# Nanobody variants against a PTS EIIB type-1 domain

The starting design is a 124-residue nanobody that sits with all three CDRs against its target, a PTS EIIB type-1 domain-containing protein from Actinomycetes. None of these binders has been made or assayed, so every structure and binding effect is a prediction.

Target: MSQAETILNALGGWDNITDLQHCITRIRVDFKDDSKIDEAALREAGAFGVVVVGSHAQIVMGPQAEEIAEEISSLK

Starting design: EVQLVESGGGVVQPGGSLRLSCAASGFTVRGTFMYWYRQAAGIERELIASIVGKNLTNYVDSVKGRFTISRDNSENTMYLQMNSLRAEDTGLYYCTAFLPLGPDPDSYDAALYWGQGTLVTVSS

In silico complex, binder last:
Amino acid sequence: MSQAETILNALGGWDNITDLQHCITRIRVDFKDDSKIDEAALREAGAFGVVVVGSHAQIVMGPQAEEIAEEISSLK
Amino acid sequence: EVQLVESGGGVVQPGGSLRLSCAASGFTVRGTFMYWYRQAAGIERELIASIVGKNLTNYVDSVKGRFTISRDNSENTMYLQMNSLRAEDTGLYYCTAFLPLGPDPDSYDAALYWGQGTLVTVSS
């Protein structure tokens, strides 16, 4: 399973994601159900840090953020 | 103080091999987010390999299967083993680390620190 697939699963899949974008070092995700966000799995999949506030998450990935976000989008 | 010092670059024929080293000081390489970039003349720096967390590695397609990134925690050093070298691999190779900027671990403020680079030339 690729890094992008693992991160997507840890976010509850595309069924849980309402928007996904990226900044320079972060993937920004809006989602439906916070109980499907698995922070431990995100860190094991290479997240430097994870911030969840309400229905929004920022996954700090460092310089790979854009490439990973594009890969996750391609799995839609 | 964070320092990253690359070595191991040189001139090699196509099909040859080189091993680049990146000696780190000011932080421990174990579990850190580290990367190799390269820059050919007239081109922007390209991220080519990453090693993060507990040795989770990734490579761009152009080097996959030929290059291997690794860390030696006892030597506090990252490596890039480059096999089956091609002319297009010629460039300046940089070691980098993505490290916290301040003492607050919950802020996730971080920046990419760069070495000086080591030159790899692949030519006959």

Numbering is sequential along each chain, with no antibody scheme. The binder's CDR3 gathers F98, P100, Y108 and A110 around F48, on a target strand. In CDR1, F33 lies over target G46 to F48, and Y35 meets the target loop at P63 and Q64. In CDR2, S50 and N58 hydrogen-bond to target Q64 and Q3, respectively. This is the first working design.

## Mutant 1: F33Y/Y35M/N58Y

Binder F33 covers target G46, A47 and F48, Y35 rests on P63 and Q64, and N58 bonds to Q3. With all three replaced, the mutant ranks far worse and is dropped. The model cannot place it reliably, and no single edit can be blamed.

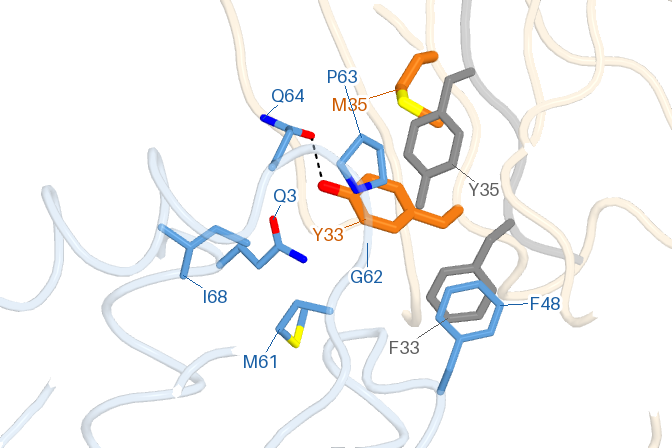
F33Y and Y35M near target F48, P63 and Q64, with old side chains gray, new ones orange and target residues blue. In every panel, a dashed line is a polar contact in that particular model; only those that persist from model to model count as bonds in the text.

## Mutant 2: S50T/P100S/Y108K

Binder S50 bonds to target Q64, P100 touches F48, and Y108 bonds to R43 while covering F48, G49, V51 and V60. By the model, this combination is far less likely to bind. No dependable pose emerges. A charged lysine on that nonpolar patch is one possible cause, though the edits are not separated.

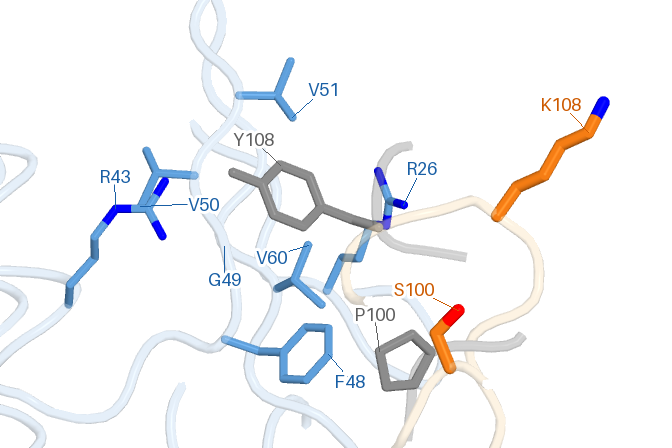
Y108K and P100S laid onto the earlier pose, near target R43, F48 and V51.

## Mutant 3: F33I

Isoleucine replaces the binder ring that lies over target G46, A47 and F48. This edit alone ranks far worse, leaving the pose uncertain. Isoleucine branches close to its own backbone, a shape that may fit poorly against this stretch of the target.

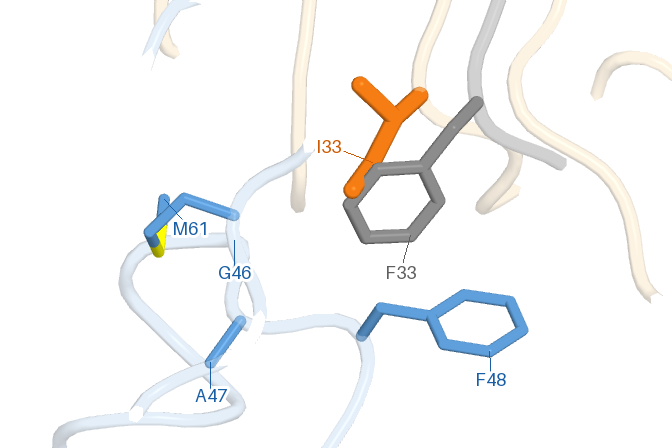
F33I beside target G46, A47 and F48.

## Mutant 4: Y108I

Binder Y108 hydrogen-bonds to target R43 and spans F48, G49, V51 and V60. With isoleucine, the ranking is about the same, and the working design stays. I108 keeps G49, V51 and V60 and makes a backbone hydrogen bond to target R26, while the R43 and F48 contacts go. Nonpolar contact with the valines seems to matter more than the ring or hydroxyl.

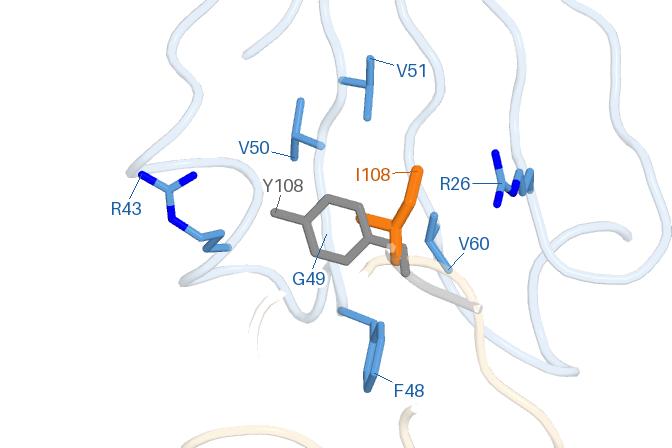
Y108I among target R26, G49, V51 and V60.

## Mutant 5: F98R

Binder F98 nestles among target T25, F48, V60, G62 and P63. Arginine here makes binding far less likely, by the model. There is no reliable pose, plausibly because this largely nonpolar site offers nothing to offset a buried charge.

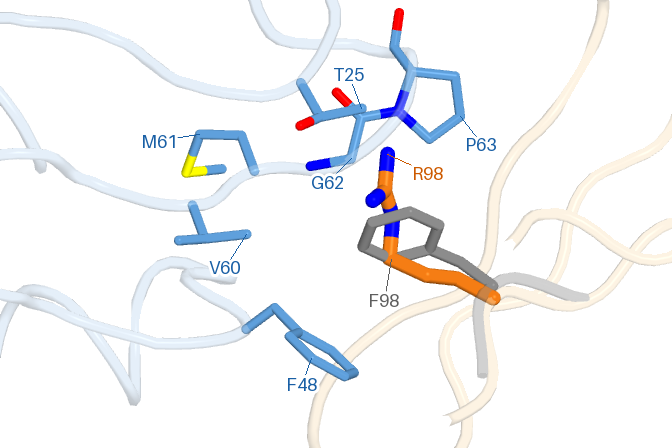
F98R laid onto the earlier pose, among target T25, F48, V60 and P63.

## Mutant 6: L56H

Binder L56 only grazes target Q3, E44, A45 and G46. The histidine mutant ranks worse and cannot be placed with confidence. Such light contacts do not explain the loss, although a polar ring may suit this spot less than an aliphatic chain.

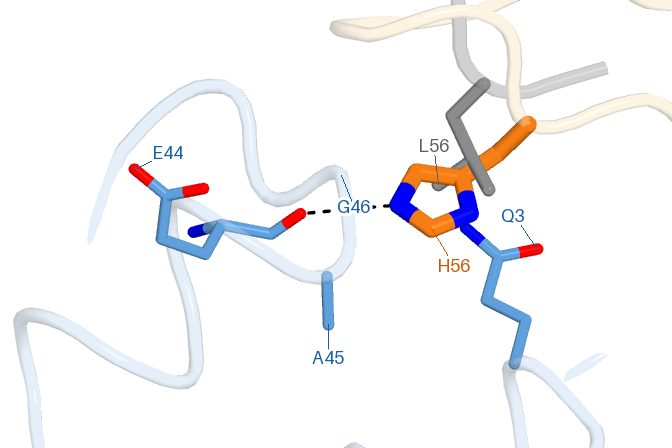
L56H near target Q3, E44, A45 and G46.

## Mutant 7: Y108N

Asparagine takes the place of binder Y108, which bonds to target R43 and covers the patch around V51 and V60. The result ranks far worse, with no settled pose. Since isoleucine is tolerated, the likely problem is that a short polar amide cannot supply nonpolar surface.

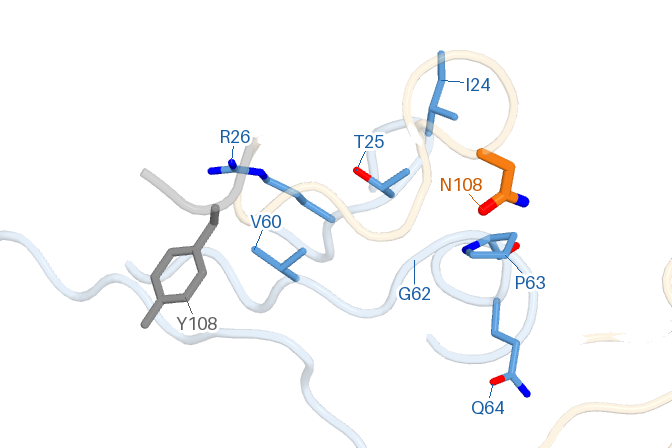
Y108N laid onto the earlier pose, with target T25, R26, V60 and P63.

## Mutant 8: F33S/N58A/S107W

Binder F33 lies over target G46 to F48, N58 bonds to Q3, and S107 skims R26. The model finds the mutant far less likely to bind and gives it no trustworthy placement. Shortening two contacting side chains could be responsible, as could the added bulk of tryptophan.

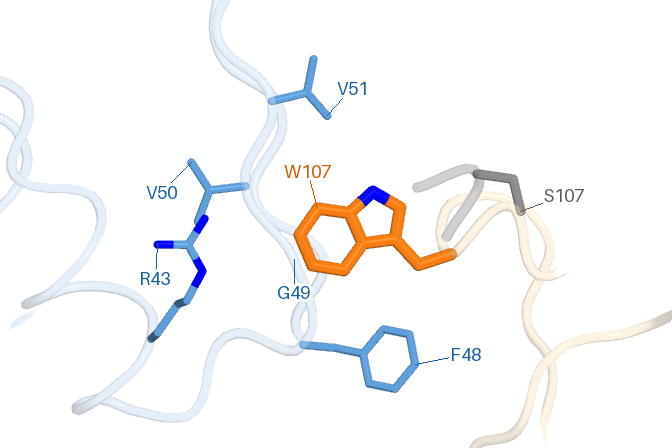
S107W with target R43, F48 and V51.

## Mutant 9: N58K/P100R

Binder N58 hydrogen-bonds to target Q3, and P100 rests against F48. This pair ranks better and enters the working design. K58 keeps the Q3 bond and adds salt bridges to E67 and E71 on a target helix. R100 only brushes F48, while framework residue L47 gains contact with target P63. Pairing lysine with the two acids probably explains the gain, but neither edit is tested alone.

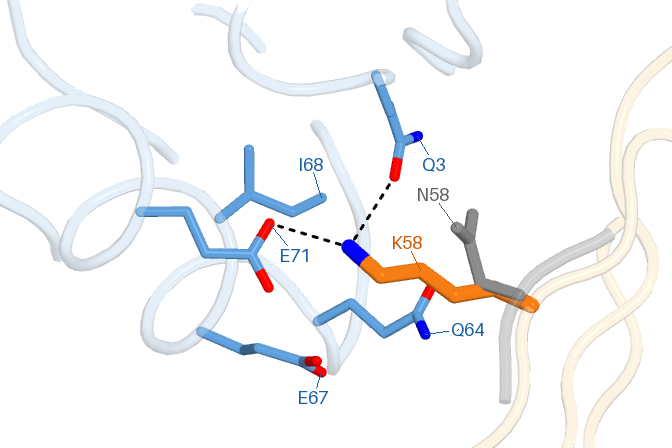
N58K near target Q3, E67 and E71.

## Mutant 10: F33I/D109Y

Binder F33 still covers target G46, A47 and F48, and D109 has a glancing contact with R26. Against the new working design, the mutant ranks far worse. I33 retains only F48, and Y109 finds no lasting partner. Binder V52 reaches target G46, but L47 loses P63, and Y108 loses V60 along with the backbone bond to R26 that it has in the working design. The outcome agrees with F33I alone, though D109Y may contribute.

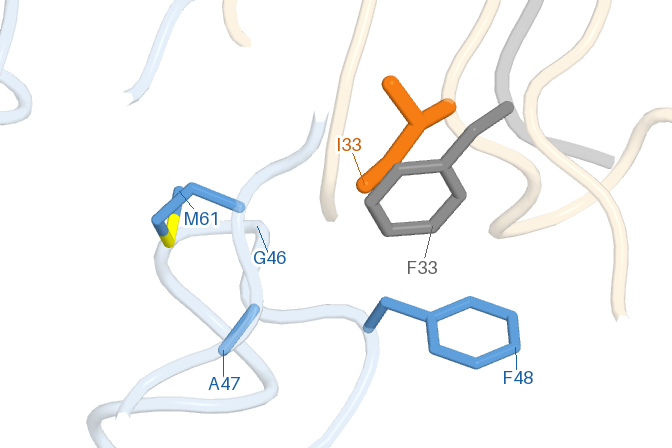
F33I with target G46, A47, F48 and M61.

## Mutant 11: F33N/K58N/F98L

These edits replace binder F33 over target G46 to F48, K58 at Q3, E67 and E71, and F98 in the site around V60. Binding is far less likely by the model, and the pose is unresolved. Asparagine cannot form K58's salt bridges and leucine is smaller than phenylalanine, but each edit's share is unknown.

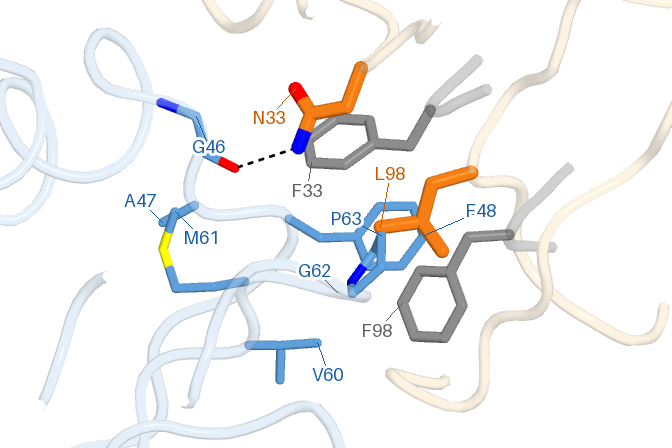
F98L and F33N near target G46, F48, V60 and P63.

## Mutant 12: L56I/G102D/Y108L

Binder L56 skims target Q3 and E44 to G46, and G102 has no stable contact. Y108 covers target F48, G49, V51 and V60, with its backbone bond to R26. The ranking is essentially unchanged, so the edits are not kept. I56 settles against target A45, D102 stays free, and L108 holds G49, V51 and V60, while binder K58 loses its Q3 bond. An aliphatic residue again appears sufficient at 108.

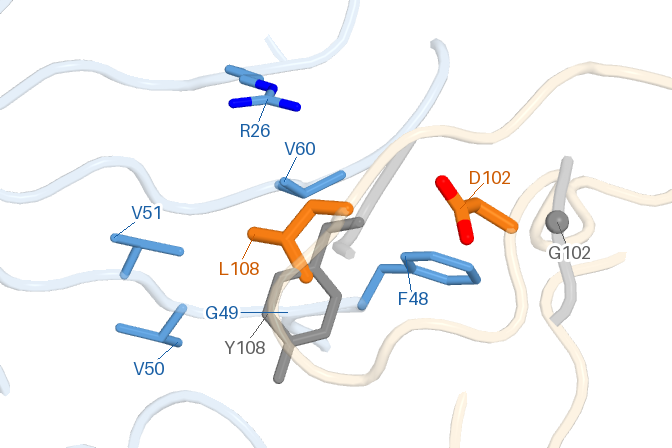
Y108L and G102D with target R26, F48, V51 and V60.

## Mutant 13: K58N/R100Y/Y108S

Binder K58 engages target Q3, E67 and E71, R100 brushes F48, and Y108 bonds to R26 and covers the valine patch. Changing them together ranks far worse and yields no credible pose. Losing both the charge pairing and the nonpolar cover is a reasonable explanation.

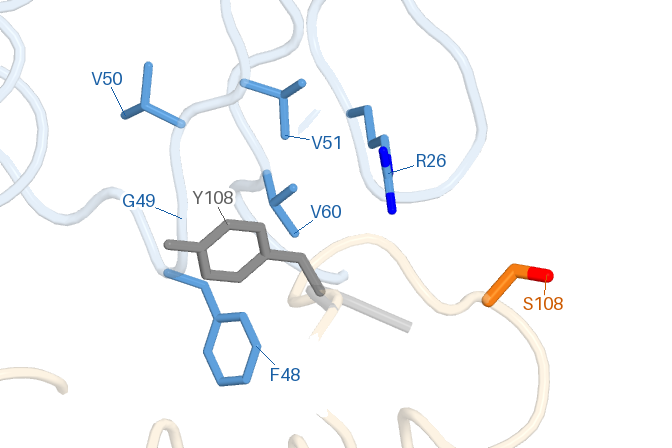
Y108S laid onto the earlier pose, near target F48, G49, V51 and V60.

## Mutant 14: F33N

Binder F33, lying across target G46, A47 and F48, becomes asparagine. The mutant is more likely to bind, by the model, and becomes the working design. N33 hydrogen-bonds to the backbone of target G46. Binder V52 also meets G46, and K54 lies against target E44 with a backbone-to-backbone hydrogen bond. In exchange, binder F98 loses P63, and Y108 loses F48 and V60.

Glycine leaves its backbone accessible, and a small amide may exploit that while letting CDR2 approach. The result suggests that mutant 11 suffers from its other edits, or from their combination.

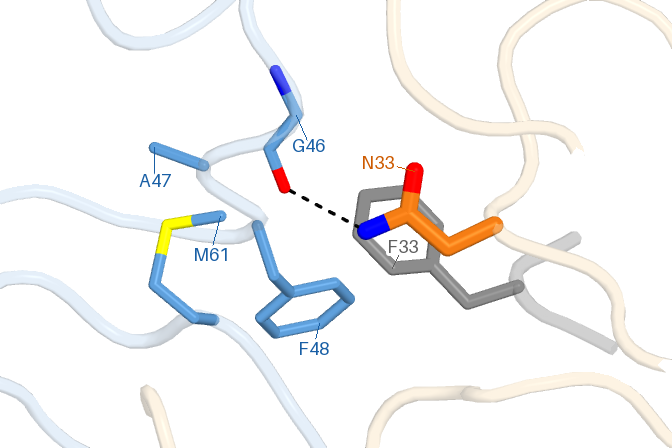
F33N beside target G46, A47 and F48.

## Mutant 15: L56I/F98Y/Y108L

Binder L56 now touches target A45, F98 meets T25, F48, V60 and G62, and Y108 covers G49 and V51. The mutant ranks better, and all three edits carry forward. I56 adds target Q3, Y98 trades T25 for P63, and L108 adds V60. Because L56I and Y108L bring no gain in mutant 12, F98Y is a candidate cause, but the backgrounds differ and the credit stays with the set.

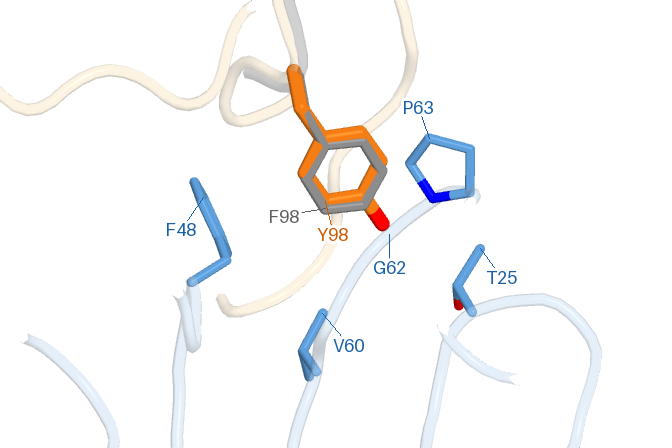
F98Y among target T25, F48, V60, G62 and P63.

## Mutant 16: K58N/R100W

Binder K58 bonds to and leans on target Q3 while bridging to E67 and E71, and R100 hardly reaches F48. By the model, the double edit is far less likely to bind. Its pose is indeterminate. Every mutant containing K58N drops steeply, which points to the salt bridges, although a cost from tryptophan cannot be excluded.

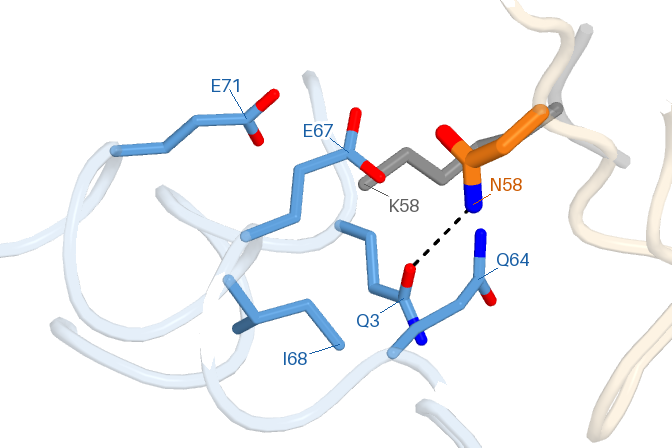
K58N near target Q3, E67 and E71.

## Mutant 17: Y98V

Binder Y98 lies against target F48, V60, G62 and P63. Valine in its place ranks far worse, without a convincing pose. It is probably too short to reach from the target's strands to the neighboring loop as an aromatic ring does.

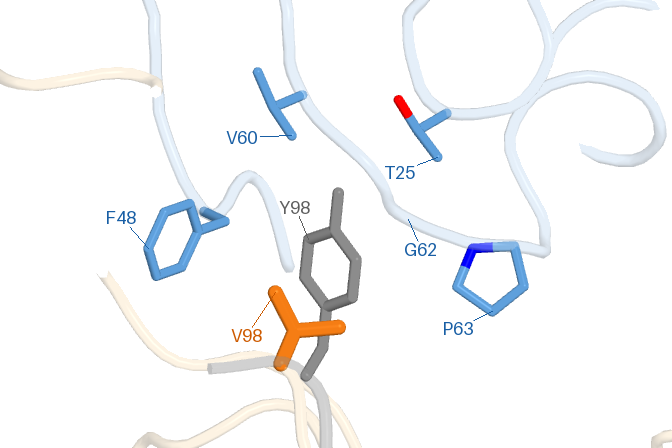
Y98V among target F48, V60, G62 and P63.

## Mutant 18: S50T

Binder S50 hydrogen-bonds to target Q64, and threonine adds a methyl group beside its hydroxyl. The mutant ranks worse, so serine stays. T50 keeps the bond and also presses against Q64. Binder R100 gains contact with target F48, while L47 loses P63. The methyl may shift the fit at this loop, but the contacts do not clearly explain the decline.

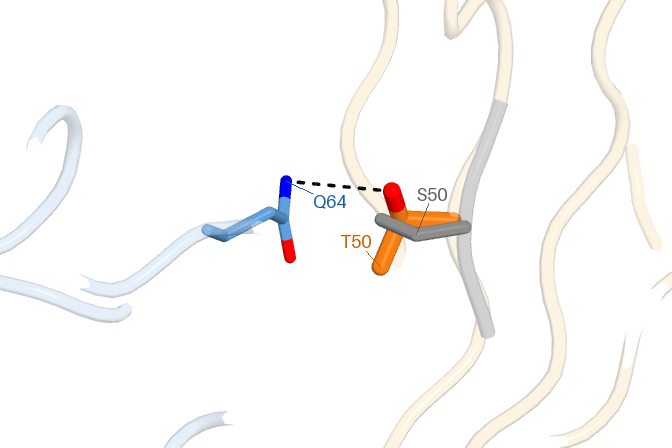
S50T beside target Q64.

## Mutant 19: K54A/I56V

Binder K54 lies against target E44, their backbones hydrogen-bonded, and I56 touches Q3 and A45. Shortening both leaves the ranking about level, and the working design stands. A54 and V56 preserve those contacts, although binder K58 loses its Q3 bond and E67 salt bridge. Position 54 seems to act mainly through its backbone.

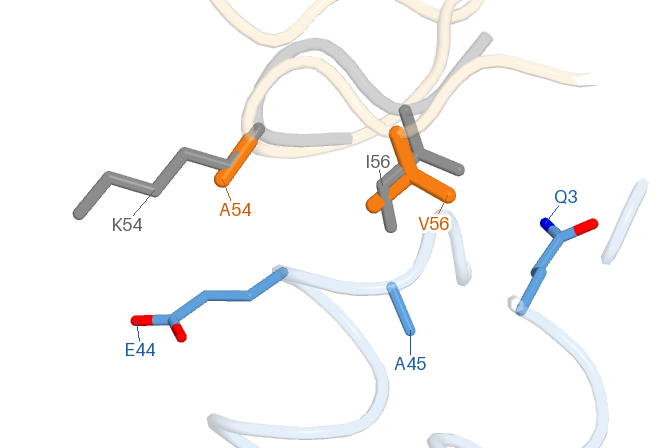
I56V and K54A near target Q3, E44 and A45.

## The final design: F33N/L56I/N58K/F98Y/P100R/Y108L

The best design overall is mutant 15, which includes the edits of mutants 9 and 14. It ranks far better than the start, and its interface is predicted with confidence.

Final sequence: EVQLVESGGGVVQPGGSLRLSCAASGFTVRGTNMYWYRQAAGIERELIASIVGKNITKYVDSVKGRFTISRDNSENTMYLQMNSLRAEDTGLYYCTAYLRLGPDPDSLDAALYWGQGTLVTVSS

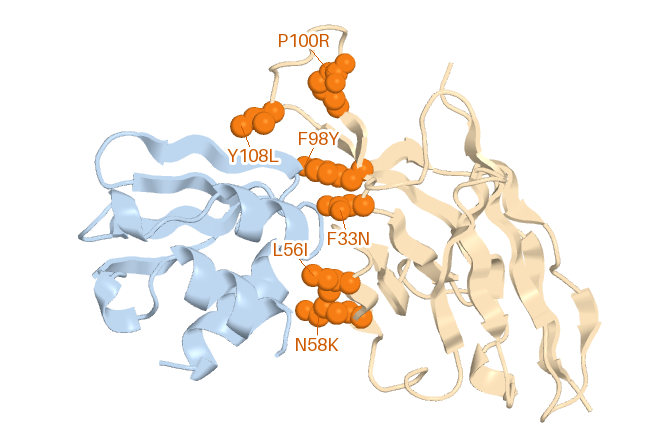
The final complex, with the target pale blue, the binder pale orange and side chains that differ from the start as orange spheres.

## What this target wants from a binder

The predictions favor nonpolar cover over the target's strands and adjacent loop. Binder position 98 does best with an aromatic ring against target F48, V60, G62 and P63. Position 108 needs hydrophobic bulk over G49, V51 and V60, which leucine, isoleucine or tyrosine can supply. Binder A110 adds contact with target F48, while Y35, L47 and L112 surround P63.

Around that core, the predictions favor matched polar groups: asparagine at binder 33 for the target G46 backbone, serine at 50 for Q64, and lysine at 58 for Q3, E67 and E71. An aliphatic residue at 56 suits target A45, and the backbone at 54 pairs with E44 whether it carries lysine or alanine.

Single edits argue against isoleucine at binder 33, threonine at 50, histidine at 56, arginine or valine at 98, and asparagine at 108. Combined edits, with less certainty, also warn against lysine or serine at 108 and against giving up the positive charge at 58.